The target is a DUF86 domain-containing protein from Gammaproteobacteria: MEQEYVLAMQEQLQELSEELAELSELVLFGNISRIAYRATERNLQLLTEACIGIAKQRLKSLGVVLPNDARQTFNKLSALGCDASGIEWNKVIGLRNALVHDYLNIEPEIVLSILRSKQYQSLLDFAQQQLTAES

The starting design is an 89-residue minibinder: NSSLSSLFFLNRERWRRWFDRISAKVEKVVEKKPSLEEMERFLERFLEFMKEQLSERLGKSPEERKFFEEIVARMEKRFREILEKYRRQ

The two are predicted to dock like this:
Amino acid sequence: MEQEYVLAMQEQLQELSEELAELSELVLFGNISRIAYRATERNLQLLTEACIGIAKQRLKSLGVVLPNDARQTFNKLSALGCDASGIEWNKVIGLRNALVHDYLNIEPEIVLSILRSKQYQSLLDFAQQQLTAES
Amino acid sequence: NSSLSSLFFLNRERWRRWFDRISAKVEKVVEKKPSLEEMERFLERFLEFMKEQLSERLGKSPEERKFFEEIVARMEKRFREILEKYRRQ
């Protein structure tokens, strides 16, 4: 994987991690504002898109022909033994699709639950691991 | 969806700290490159990836587009300063 890409993505992941941690603390102290909730949706969308993009770059660095969709991207990464995260990617992709499309209203409690439980951390850990993995 | 959510992430204080951190890390990487040509290639490719990420991060409102252009211009200026520093060495 190109060093320029790795550095750029590591900076993006650091900013996402910091903002999601701040939002997670706000939820622990009570209900978050409507603006903070929208920031959470946007950060989760960006994080899931980052995971997809990093997975594609990992396959490219391994010399693999890239599949046309995100589900097949993660399936191929797993088949190569390159994904030990245990993440249910079909659920993550479903979350990203709901966050991208304005007309697909996501249940707010799903988003808030992700913050309270810090479930977003597994996505951050996957992304960082892929960026540092040797090919 | 909300373009305003991106502005909380990139508010002025947070943006300034982010920019300073990135500039410092990028310079530490490029100072180890074996040639000015490799420094320039790294900075150009890094900027391309940063532009893509910023474009995804920011919404499409006029305010966010103006902010994107401002950040990109400042990165380009900083990268030219880095290259000039090492051209003299």

The site is helical and rich in glutamate. Binder helix 2 faces the target's acidic Glu11, Glu15, Glu18 and Glu22. Helix 3 covers a small nonpolar patch around target Tyr5, Leu7 and Ala8, while helix 1 reaches target Glu19 and Arg38.

Each step makes one change to the template, the best design so far. All structures and effects here are computed, not measured, with each design judged at its predicted interface.

## Step 1: V29I

V29I gives a much poorer predicted binder. Binder Val29, in helix 2, only grazes target Gln3 and Leu7, and with isoleucine the binder cannot be placed reliably. Such light contacts do not explain so large an effect.

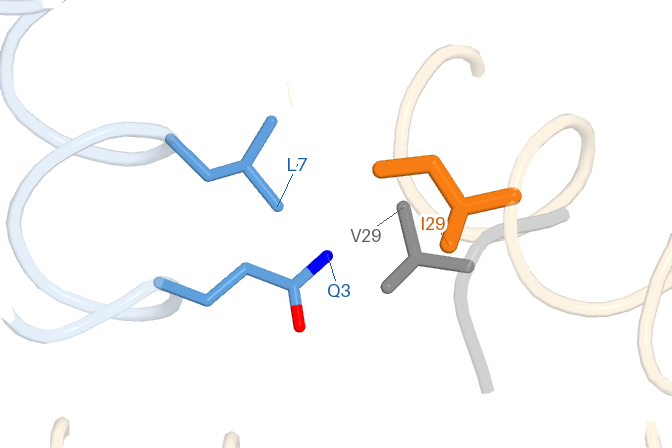
V29I beside target Gln3 and Leu7, with the old side chain gray, the new one orange and target residues blue. Here and below, any dashes link polar atoms that lie close in one sampled model; a bond that most other predictions lack is treated as absent in the text.

## Step 2: M50R

With M50R, predicted binding is much stronger. Binder Met50, in helix 3, rests on target Ala8. Arginine keeps that contact, lies against Glu11 and forms a salt bridge with Glu15. Its long stem and positive tip plausibly suit this border between nonpolar and acidic surface. Helix 1 also gains packing, although binder Arg14, Arg21 and Lys25 each lose a salt bridge. This variant becomes the template.

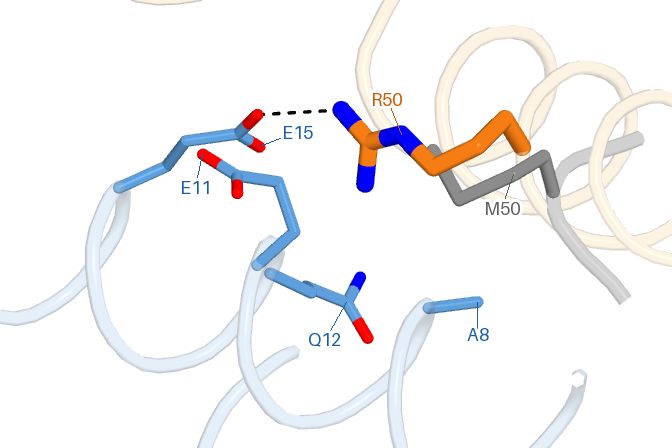
M50R with target Ala8, Glu11, Gln12 and Glu15.

## Step 3: R50F

R50F is predicted to be strongly deleterious. Phenylalanine makes no lasting target contact, giving up both the packing on Ala8 and Glu11 and the bridge to Glu15. Since methionine also trails arginine, charge and reach seem to matter more here than nonpolar bulk. The template keeps Arg50.

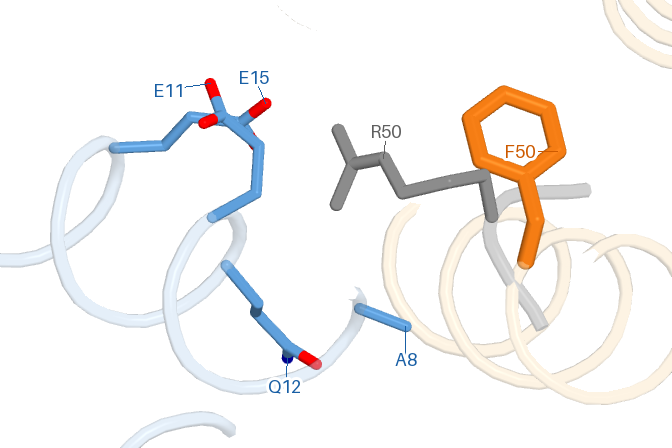
R50F with target Ala8, Glu11, Gln12 and Glu15.

## Step 4: R14N

Predicted binding is much weaker with R14N. Binder Arg14, in helix 2, lies against target Glu19 and pairs with Glu22. The short, neutral asparagine holds neither, the binder shifts, and helix 1 loses contacts with target Arg34 and Arg38. The arginine, which stays, may help set the binder's position.

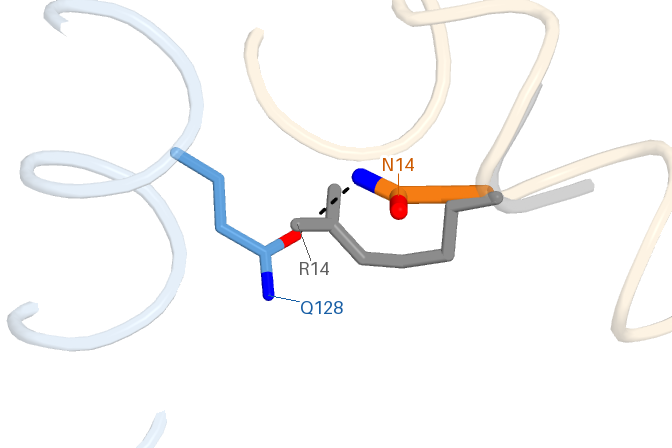
R14N with target Gln128, the old binder superimposed on the new pose.

## Step 5: F49T

F49T makes a much poorer predicted binder and is dropped. Binder Phe49, in helix 3, spreads over target Glu2, Glu4, Tyr5 and Ala8. With threonine, no dependable complex emerges, perhaps because a small polar side chain cannot cover this patch.

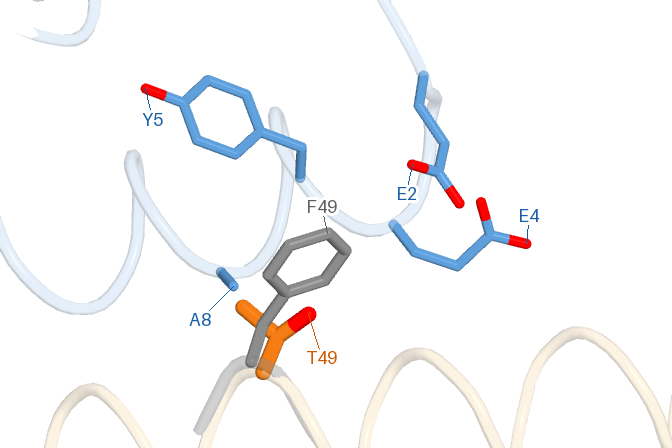
F49T superimposed on the earlier pose, with target Glu2, Glu4, Tyr5 and Ala8.

## Step 6: R57N

R57N is predicted to be very harmful. From helix 3, binder Arg57 bridges target Glu15 and Glu19 and leans on Leu46. Asparagine merely brushes target Arg42 and Leu46, and several helix 1 contacts disappear. A long, positive side chain again appears to suit the acidic surface, and the template keeps it.

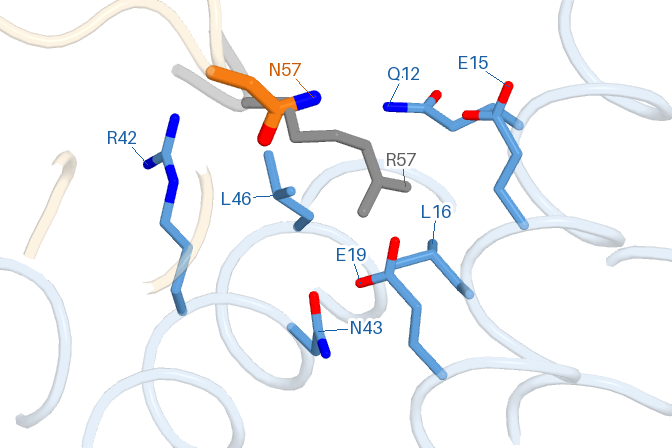
R57N with target Glu15, Glu19, Arg42, Leu46 and their neighbors.

## Step 7: F49L

F49L is predicted to be neutral. Leucine still covers target Glu4, Tyr5 and Ala8, though it misses Glu2. Set beside threonine, this suggests that binder position 49 needs hydrophobic bulk but not necessarily a ring. With no clear gain, the template retains Phe49.

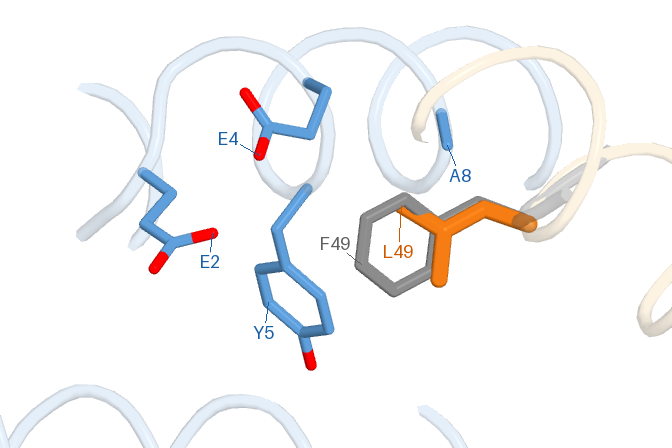
F49L with target Glu2, Glu4, Tyr5 and Ala8.

## Step 8: R21Y

R21Y leaves predicted binding much weaker and is discarded. Binder Arg21, in helix 2, forms salt bridges with target Glu11 and Glu18 and touches Gln14. The tyrosine variant has no trustworthy placement, possibly because a rigid, uncharged ring cannot replace those bridges.

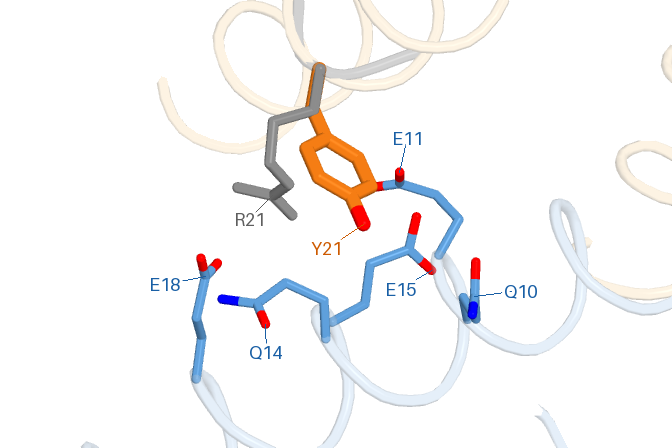
R21Y superimposed on the earlier pose, with target Gln10, Glu11, Gln14, Glu15 and Glu18.

## Step 9: W18N

W18N yields a better predicted binder. Binder Trp18, in helix 2, lies against target Glu15 and Glu19, whereas asparagine touches only Glu15. Elsewhere a little packing is lost, but binder Ile22 and Val26 now meet target Leu7, and binder Lys33 hydrogen-bonds to target Gln3. Removing a bulky ring from the acidic surface may let the helix settle better. The template now carries W18N/M50R.

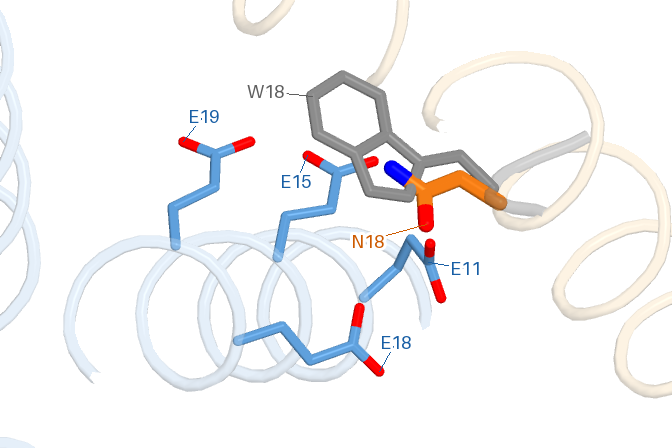
W18N with target Glu11, Glu15, Glu18 and Glu19.

## Step 10: F42R

F42R is predicted to be highly deleterious. Binder Phe42, in helix 3, covers target Gln3, Glu4 and Leu7. Arginine adds a hydrogen bond to Gln3 and a salt bridge to Glu4, but loses Leu7, as do binder Ile22 and Val26. The new polar contacts apparently cannot repay the lost hydrophobic packing, and Phe42 stays.

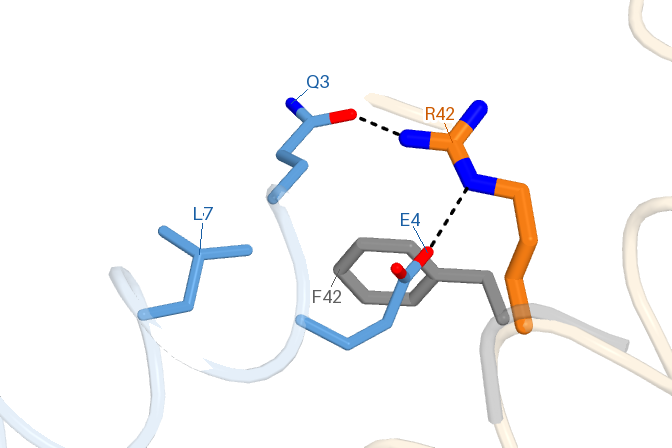
F42R with target Gln3, Glu4 and Leu7.

## Step 11: R45Y

The R45Y variant is a much poorer predicted binder and is set aside. Binder Arg45, in helix 3, lies along target Glu4 and pairs with its charge. With tyrosine the binding mode becomes uncertain, which may reflect the missing salt bridge.

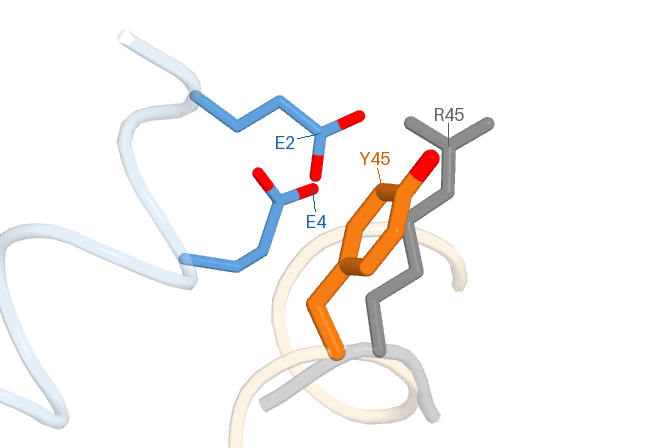
R45Y superimposed on the earlier pose, with target Glu2 and Glu4.

## Step 12: R21N

Predicted binding is weaker with R21N. Asparagine lets go of target Glu11, Gln14 and Glu18. Binder Arg14 picks up the bridge to Glu18, perhaps softening the loss, while helix 1 sheds some packing. Both replacements tried here remove a positive charge, a likely reason why Arg21 remains preferred.

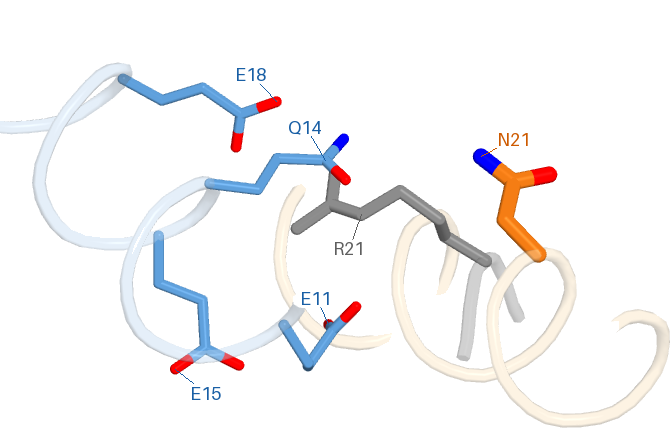
R21N with target Glu11, Gln14, Glu15 and Glu18.

## Step 13: F49R

F49R is predicted to be very harmful. The template's phenylalanine covers target Glu4, Tyr5 and Ala8, while the arginine variant finds no reliable arrangement on the target. Despite the nearby glutamates, this position seems to need nonpolar character as well as size. Phe49 is kept.

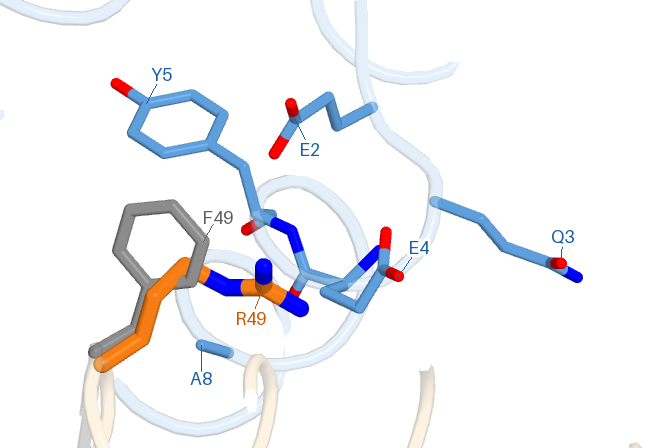
F49R superimposed on the earlier pose, with target Glu2, Gln3, Glu4, Tyr5 and Ala8.

## Step 14: V26T

V26T produces a poorer predicted binder and is not kept. Binder Val26, in helix 2, touches target Leu7. Threonine loses that contact, and so does binder Ile22. Valine and threonine have similar shapes, so the cost probably comes from putting a hydroxyl in a hydrophobic cluster.

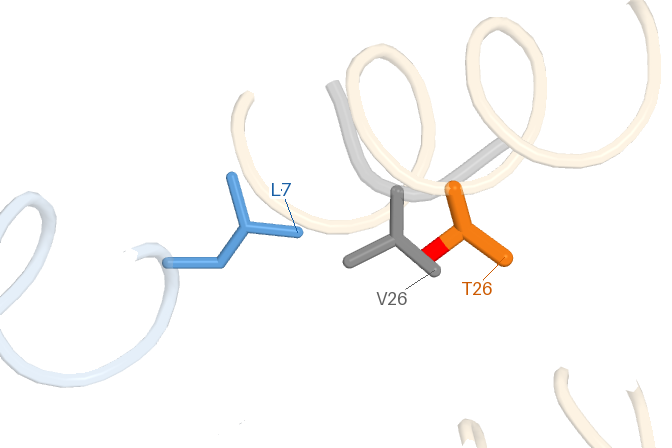
V26T with target Leu7.

## Step 15: S5G

S5G is predicted to be harmless. Binder Ser5, in helix 1, sits against target Arg38 and Arg42, while glycine only skims Ile35, Arg38 and Ala39. The serine side chain seems to contribute little, and the template is unchanged.

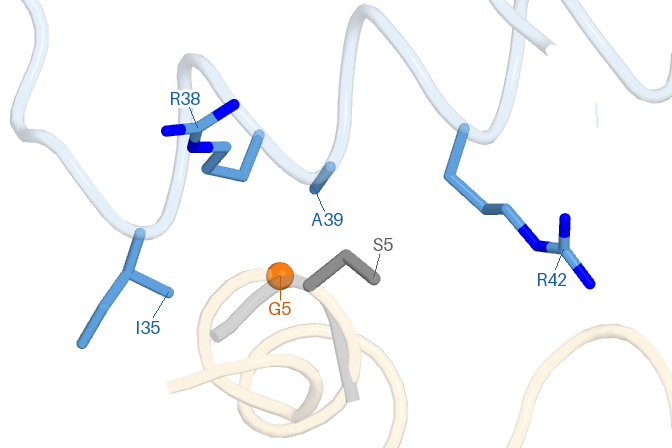
S5G with target Ile35, Arg38, Ala39 and Arg42.

## Step 16: F9K

With F9K, predicted binding is about the same. Binder Phe9, in helix 1, contacts target Glu19, Arg42 and Asn43, whereas lysine meets Ile35. Binder Ser5 and Phe8 lose contacts, but binder Ser6 gains them with target Arg38 and Ala39, so the helix may compensate by rearranging. The template keeps Phe9.

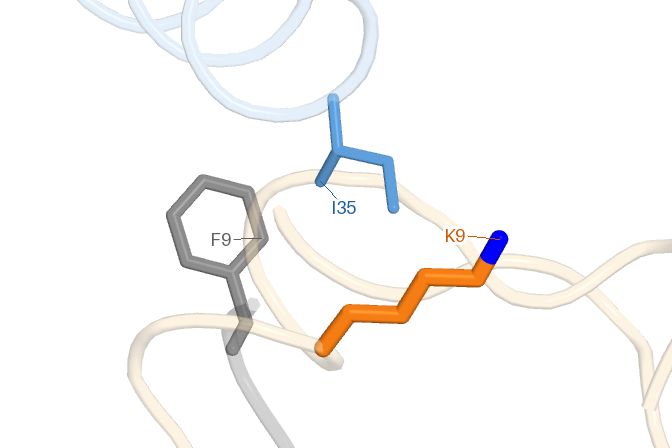
F9K with target Ile35, the old binder superimposed on the new pose.

## Step 17: F8Y

F8Y is predicted to be neutral. Binder Phe8, in helix 1, lies against target Glu19, Glu22, Leu23 and Ala39. Tyrosine keeps Leu23 and Ala39 and trades the glutamate packing for a hydrogen bond to Glu22. The exchange appears even and is not carried forward.

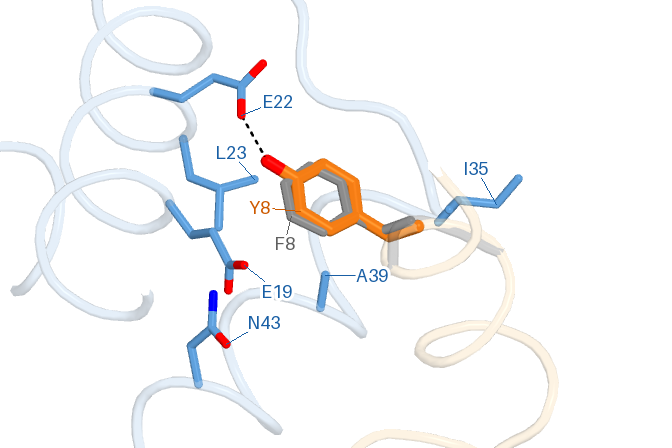
F8Y with target Glu19, Glu22, Leu23, Ile35, Ala39 and Asn43.

## What the target wants

The best design, W18N/M50R, is a much better predicted binder than the start and has a confidently modelled interface: NSSLSSLFFLNRERWRRNFDRISAKVEKVVEKKPSLEEMERFLERFLEFRKEQLSERLGKSPEERKFFEEIVARMEKRFREILEKYRRQ

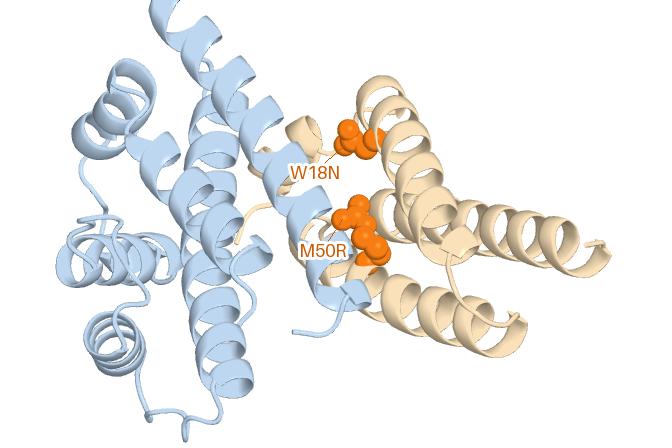
The final complex, with the target pale blue, the binder pale orange and the W18N/M50R side chains as orange spheres.

The predictions favor long, positive side chains facing the target's glutamates. Binder Arg14 pairs with target Glu22, Arg21 with Glu11 and Glu18, Arg45 with Glu4, Arg50 with Glu15, and Arg57 with Glu15 and Glu19. Every uncharged alternative tried at these positions has weaker predicted binding.

Over target Tyr5, Leu7 and Ala8, they favor hydrophobic binder residues: valine at 26, phenylalanine at 42, and phenylalanine or leucine at 49. Polar or charged replacements there are best avoided, even when they add a salt bridge.

Extra bulk is disfavored at two places on binder helix 2, where asparagine outperforms tryptophan at 18 and valine outperforms isoleucine at 29. Helix 1 looks more forgiving, accepting the changes tried at 5, 8 and 9 without clear predicted gain or loss.